Reshaping a minibinder for a bacterial DUF2384 protein

The target is a bacterial protein containing a DUF2384 domain, and the sequence used here may be just one domain of it. Its site is mostly helical, with a patch of small and hydrophobic side chains bordered by several arginines.

Target sequence: MPIAEKNRRAQVALEAFRRLAERWKLRIEDQEVLLATPRRTLYHWAERPESARPDRDKLERISYLLGILGGLAAVYGDNVRADEWLRRPNDAFGGQAPLERMLQGNVGDLAAVRAYVDRFAHVGW

Starting minibinder, 66 residues: EDEEMLQFLENAARGLEKVYKQEIKQAEKKGNPEKVKKLKKELKEFAKDFKEVMKEVKEEEKKAEQ

The two are predicted to dock like this:
């Protein structure tokens, strides 16, 4: 696969993540945890997207996050309800909010939240 | 795997488009035409970039099969 195509895929993924972070009103501390990436690198990627080289782990994390975003949009017709779901304690996560589970920092935590949301979303993607 | 990542990105892009459409609908309901214009432009740009990425990846898959 040509380097230019991998770079373009990375740029689109990072732009989508920045949109997600704005949508969920994530602090930079949260973004560092969700992508396992220091804020200095996140700022550099935002300033110089053409030079961004996120590794496979970062792209996989972004994929899970975007899947959660899309699944919540499919289930809730209202962005306020979707945002509240992320922050409301949930028995499926031991009484933690789904966002708190995601902030434990492992890609498996993102996958667990994604899997839960997929049970309610029917939109084929 | 590249095929699995493509499917995830495609599904995620459709989800993001739904969020944009919901936000545009809400901005229209609240009578905020500047926000509607901004959101429609952002959605159009995102959709264009994503379509170009998908086209490039499909061409690479086609070459790899030969």
């Amino acid at each position: 696969m040509p380097i230019a195509e991998k770079n373009r895929r990375a740029q689109v993924a990072l732009e989508a993540f920045r949109r997600l972070a704005e949508r969920w009103k994530l602090r930079i501390e949260d973004q560092e945890v969700l992508l396992a990436t220091p804020r200095r690198t996140l700022y550099h990627w935002a300033e110089r997207p053409e030079s961004a080289r996120p590794d496979r782990d970062k792209l996989e994390r972004i994929s899970y996050l975007l899947g959660i975003l899309g699944g919540l949009a499919a289930v809730y017709g209202d962005n306020v309800r979707a945002d509240e779901w992320l922050r409301r304690p949930n028995d499926a996560f031991g009484g933690q909010a789904p966002l708190e589970r995601m902030l434990q920092g492992n890609v498996g935590d993102l996958a667990a939240v994604r899997a839960y949301v997929d049970r309610f979303a029917h939109v084929g993607w | 795997e590249d095929e699995e990542m493509l499917q995830f990105l495609e599904n995620a892009a459709r989800g993001l488009e739904k969020v944009y459409k919901q936000e545009i609908k809400q901005a229209e309901k609240k009578g905020n035409p500047e926000k509607v214009k901004k959101l429609k432009k952002e959605l159009k740009e995102f959709a264009k970039d994503f379509k170009e990425v998908m086209k490039e990846v499909k061409e690479e898959e086609k070459k790899a099969e030969q």

The binder's first helix runs across target L59, S63, L66 and L69, while its second lies against target R8, R9 and V12. Every structure and binding outcome here is a prediction, with no experimental affinity measurement behind it. Replacements always refer to the binder, and each design is built on and compared with the running best, initially the starting sequence.

1. What does A12M+K18T+Q22S do to the starting design? A12 rests on target L66, K18 grazes target A73 and A74, and Q22 lies against target G77 while hydrogen bonding to the A73 backbone. Prediction: affinity increases sharply, and this becomes the running best. M12 reaches target A13, L59, I62, S63 and L66. T18 settles against target G70 and A74, and S22 hydrogen bonds to the target G77 backbone. Methionine plausibly fills hydrophobic space that alanine leaves empty, while the shorter side chains may suit a flat surface, but the credit belongs to the three together.

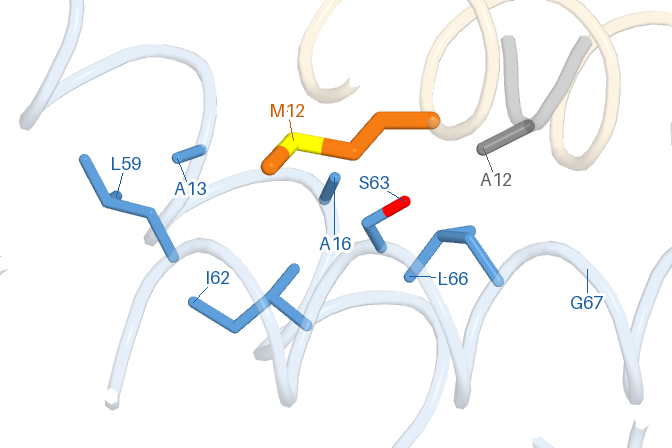
A12M among target A13, L59, I62, S63 and L66, with the old side chain gray, the new one orange and target residues blue. Dashes in these pictures mark polar contacts in a single prediction; the description keeps to bonds found in a majority of the models.

2. How does V57I fare? In the running best, V57 sits on the second helix and only brushes target R9. Prediction: the calculation strongly disfavors it. No reliable bound arrangement emerges. Isoleucine adds just one carbon, and the slight original contact does not explain so large an effect.

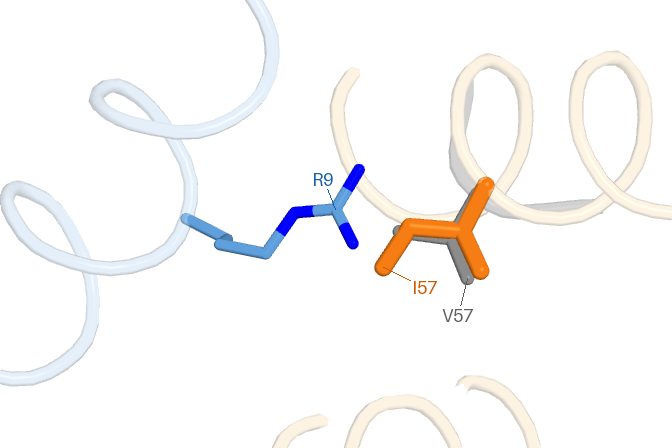
V57I near target R9, overlaid on the earlier pose.

3. What follows from reversing a charge with E4R? E4, near the start of the first helix, forms a salt bridge with target R56. Prediction: affinity is essentially unchanged, and the running best stays. R4 now places a positive charge near target R56, while binder Q26 gains a hydrogen bond to the target G77 backbone. The original bridge may be worth little, as is common for ion pairs exposed to water.

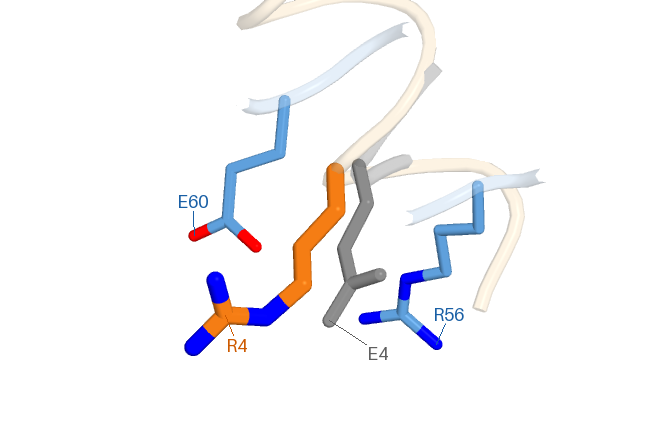
E4R beside target R56 and E60.

4. And M5E, one position along? M5 lies against target R9 and L59. Prediction: affinity decreases steeply. Binder E5 forms salt bridges with target R9 and R56, but the L59 contact is gone, binder M12 also loses L59, and binder N11 loses its hydrogen bond to target S63. Hydrophobic packing seems to be worth more here than the new charge pairs.

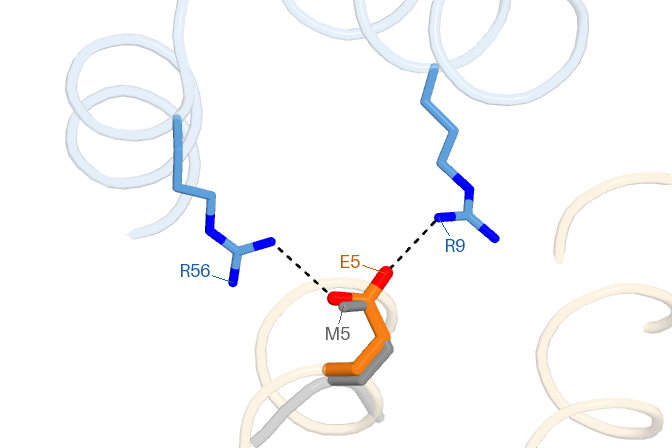
M5E with target R9 and R56, the old binder overlaid on the new pose.

5. What happens with F50R? F50 extends from the second helix onto target V12. Prediction: the design is heavily disfavored. The model finds no convincing placement for the binder. A likely reason is that a charged group is costly to bury against valine, and the lost ring may also have supported the binder's own core.

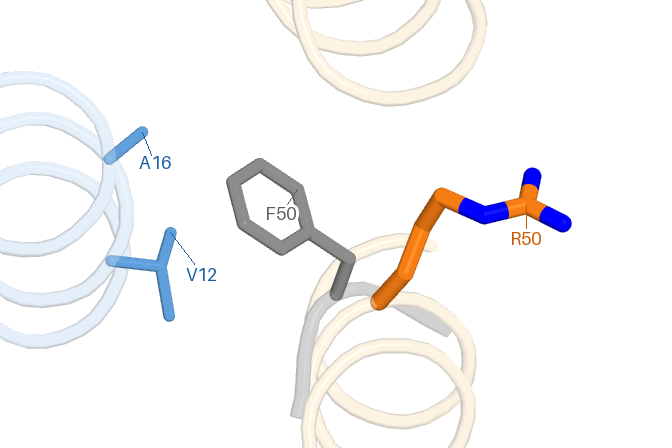
F50R near target V12 and A16, overlaid on the earlier pose.

6. Where does Q26K+V53K+E60W lead? Q26 touches target D78, and V53 nestles against target R8, R9 and V12. Binder E60 contacts target M1 and pairs with R9. Prediction: affinity falls a long way. The binder shifts, K26 and K53 only skim target E22 and R9 respectively, and W60 finds no lasting partner. Adding lysine and removing an acid beside the target's arginines could both hurt, though their effects cannot be separated.

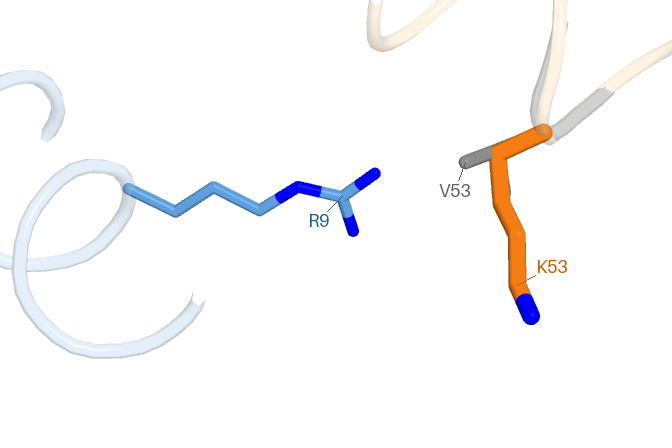
V53K beside target R9, the old binder overlaid on the new pose.

7. How is F8R+Y20L+E52D received? F8 covers target R56, L59, E60 and S63. Y20 hydrogen bonds to target R19, and E52 pairs with target R8. Prediction: the calculation disfavors it by a wide margin. Binder R8 gains a salt bridge with target E60, but sits near the like charge of R56 and no longer reaches L59. L20 has no stable contact, while D52 keeps its bridge. The loss of the two aromatic side chains is therefore the more likely cause.

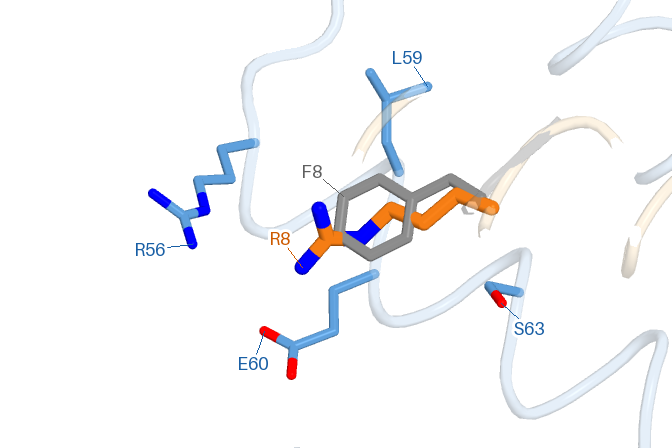
F8R among target R56, L59, E60 and S63.

8. What comes of R14M+Q26M+D49V? R14 leans on target W125, Q26 on target D78, and D49 forms a salt bridge with target R8. Prediction: affinity drops markedly. In a shifted pose, M14 meets target G67 and G70, V49 meets target R9, and M26 has no consistent partner. Binder M5 loses target R9 and L59, so the new nonpolar contacts may come at the expense of established packing.

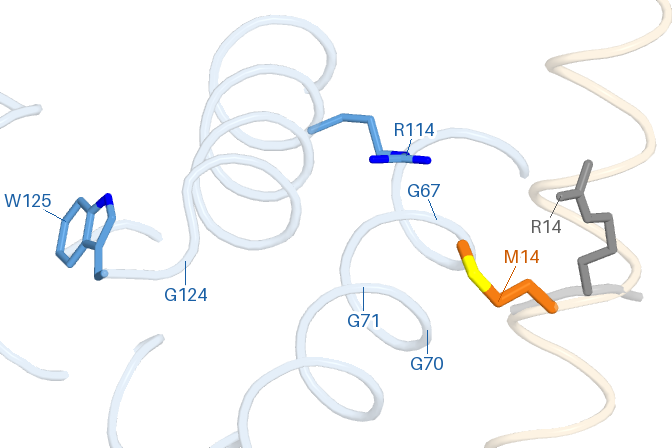
R14M near target G67, G70, R114 and W125.

9. What about E23D+D49Q+E56F? All three original residues form salt bridges, E23 with target R23, and D49 and E56 with target R8. Prediction: this combination is strongly disfavored. The complex has no dependable pose. Shortening one acid and removing two may leave the target's arginines poorly matched, but no single replacement can be blamed.

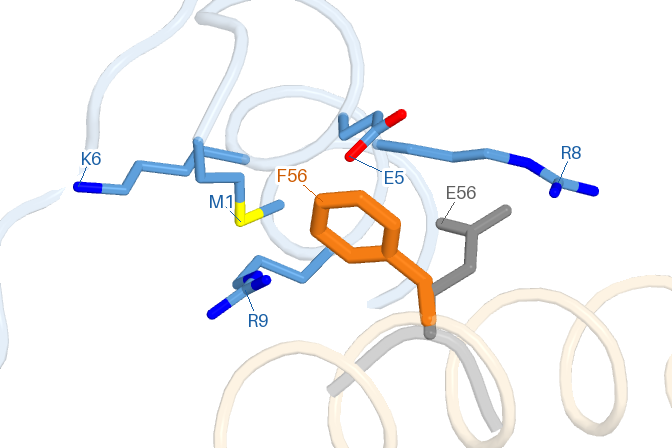
E56F near target E5, R8 and R9, overlaid on the earlier pose.

10. What does the calculation make of G15V+S22K+F50M? G15 lies lightly against target L66, G70 and W125. S22 touches target A73 and bonds to the G77 backbone, and F50 rests on target V12. Prediction: affinity decreases greatly. V15 contacts target L69, G70 and W125, K22 bonds to the target A73 backbone, and M50 keeps target V12. Farther away, binder M5 and F8 both lose target L59. Extra bulk at positions 15 and 22 may pry the helix out of place, although F50M could contribute too.

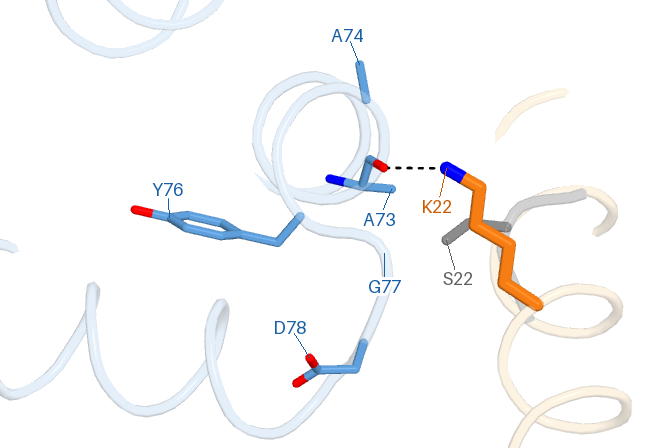
S22K near target A73, G77 and D78.

11. How does M12I+Y20H+V57F compare? M12 spans target A13, L59, I62, S63 and L66, Y20 hydrogen bonds to target R19, and V57 grazes target R9. Prediction: the design is clearly and heavily disfavored. H20 preserves the hydrogen bond and F57 presses on target R9, but I12 reaches neither L59 nor L66 of the target. Shorter, branched isoleucine may fill this patch less well than methionine, though the other replacements remain suspects. A pose survives with F57, so size alone is an unlikely explanation for design 2.

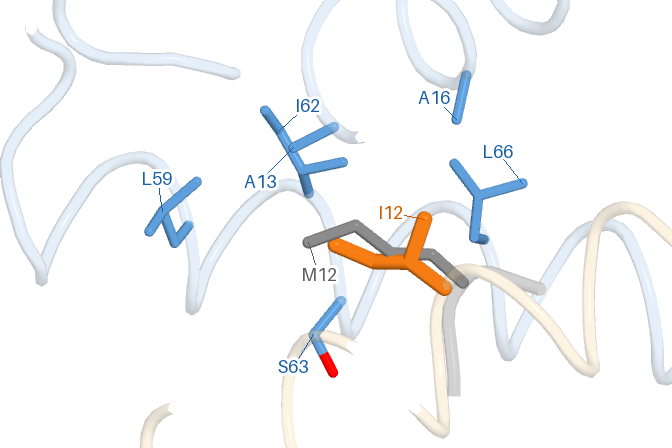
M12I among target A13, L59, I62, S63 and L66.

12. What is the effect of R14L+L16A+F46L? R14 contacts target W125, L16 sits against target A16, R19 and L66, and F46 just reaches target R19. Prediction: affinity is much lower. No trustworthy binding geometry is found. Trimming L16 probably leaves a gap in the hydrophobic face, and shrinking F46 could loosen the binder's fold, but neither change is tested alone.

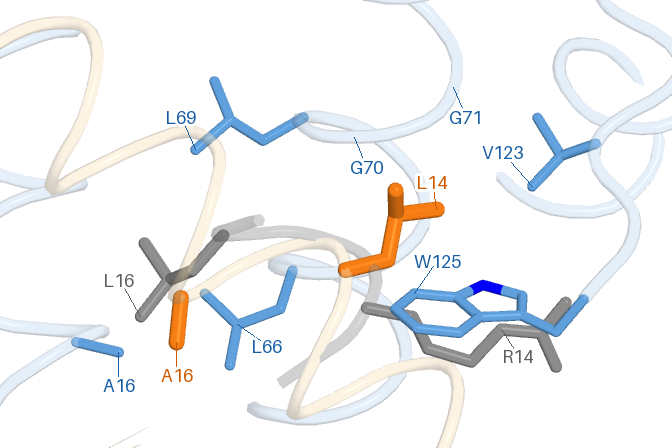
L16A and R14L near target A16, L66, L69 and W125.

13. Does V19L+E23D+Q26H change the picture? V19 fits against target R23, L69 and A73, E23 pairs with target R23, and Q26 touches target D78. Prediction: the calculation disfavors it strongly. The binder moves, with L19 now on target A16, R19 and L69, D23 pairing with target R19, and H26 left without a steady contact. Binder M5 again loses target R9 and L59. Even chemically conservative replacements, it seems, can together alter how a whole helix sits.

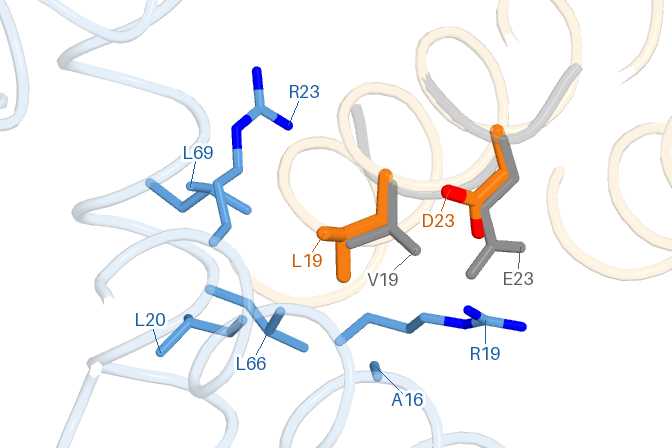
V19L and E23D near target A16, R19, R23 and L69, the old binder overlaid on the new pose.

14. How much does E42R matter? E42, on the second helix, makes only glancing contact with target R19. Prediction: affinity declines sharply. The binder cannot be placed with confidence. Repulsion between the new arginine and target R19 is a reasonable guess, which would mean that a faint contact can still mark an important electrostatic position.

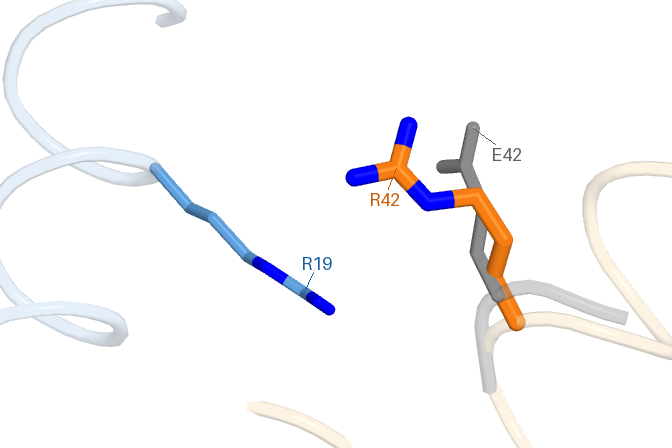
E42R near target R19, overlaid on the earlier pose.

15. What does F50W+E52Y+E60D bring? F50 lies on target V12, E52 pairs with target R8, and binder E60 touches target M1 while bridging to R9. Prediction: the design is disfavored to a large degree. No well-defined complex results. Tryptophan may be too large for the space, tyrosine gives up a charge, and aspartate has less reach, so several causes are possible.

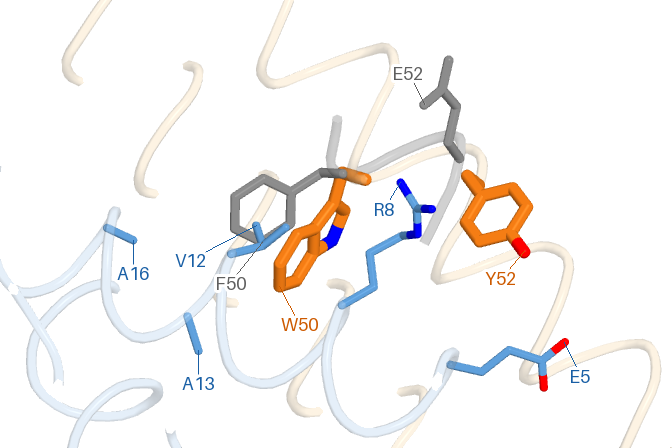
E52Y and F50W near target E5, R8, V12 and A16.

16. Where does R14N+E23G+D49E stand? R14 rests on target W125, while E23 and D49 form salt bridges with target R23 and R8 respectively. Prediction: affinity decreases substantially. E49 keeps the bridge and adds packing against target R8, but N14 and G23 hold no stable contacts. The pose shifts, and binder F8 loses target R56 and E60. Two lost contacts, plus glycine's tendency to weaken helices, probably outweigh anything gained at position 49.

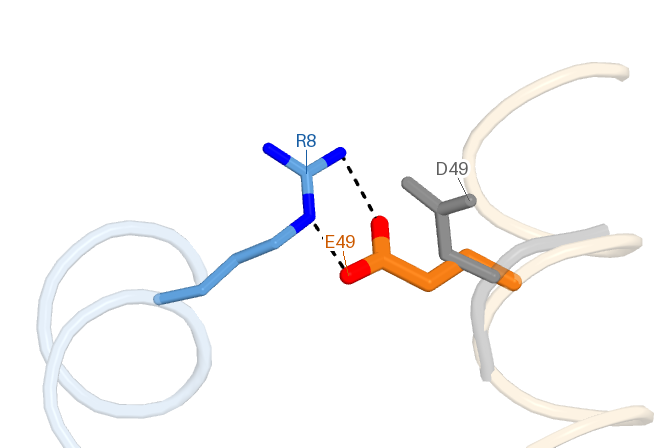
D49E beside target R8, the old binder overlaid on the new pose.

17. What happens with D49K? D49 sits on the second helix, paired with target R8. Prediction: the calculation favors it, and it becomes the running best. K49 only brushes target V12, and the bridges to target R8 from binder positions 49 and 52 both disappear, although E56 retains its own. Binder E23 gains packing against target R23. These contacts do not readily explain the gain. One possibility is that lysine eases crowding of negative charge on the second helix.

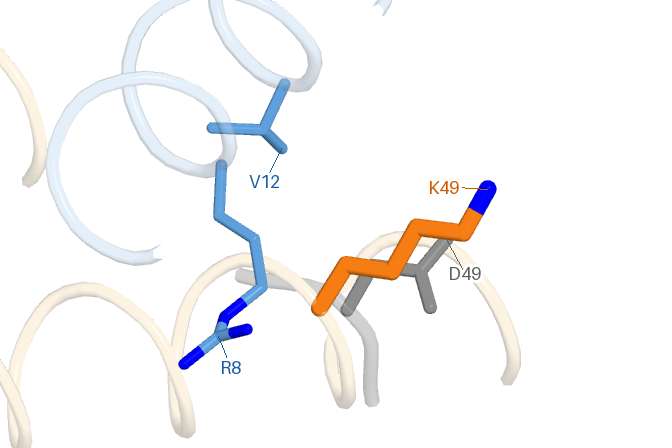
D49K near target R8 and V12.

The best design overall is design 17, which carries A12M+K18T+Q22S+D49K. Its predicted affinity is far above that of the start, and its interface is modelled with confidence.

Final sequence: EDEEMLQFLENMARGLETVYKSEIKQAEKKGNPEKVKKLKKELKEFAKKFKEVMKEVKEEEKKAEQ

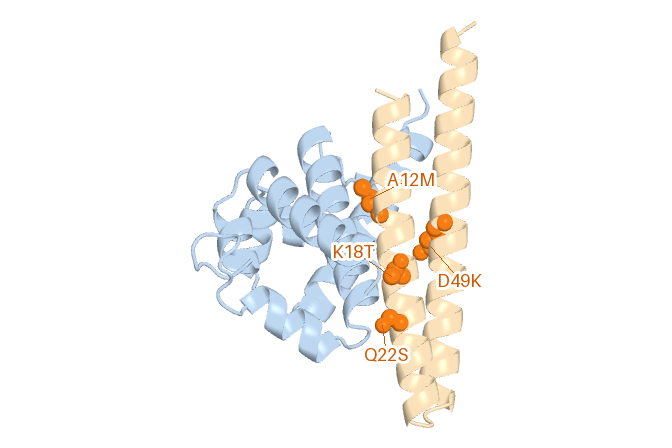
The final complex, with the target pale blue, the binder pale orange and side chains that differ from the start as orange spheres.

So what does this target want? The predictions favor a continuous hydrophobic face on the binder's first helix: M5 and F8 over target L59, flexible M12 reaching from target A13 to L66, and L16 and V19 continuing toward target L69. Small T18 and S22 suit the surface from target G70 to G77. On the second helix, F50 and V53 cover target V12. Much of this evidence comes from grouped replacements, with direct support for keeping M5, F50 and, less explicably, V57.

Around that core, the favored design pairs binder E23 with target R23, E42 and Y20 with target R19, E56 with target R8, and E60 with target R9. Not every salt bridge is needed, since position 4 tolerates arginine and position 49 is predicted to do better with lysine than aspartate. The calculations argue against glutamate at position 5, arginine at 42 or 50, and new contacts that come at the cost of the packing around target L59.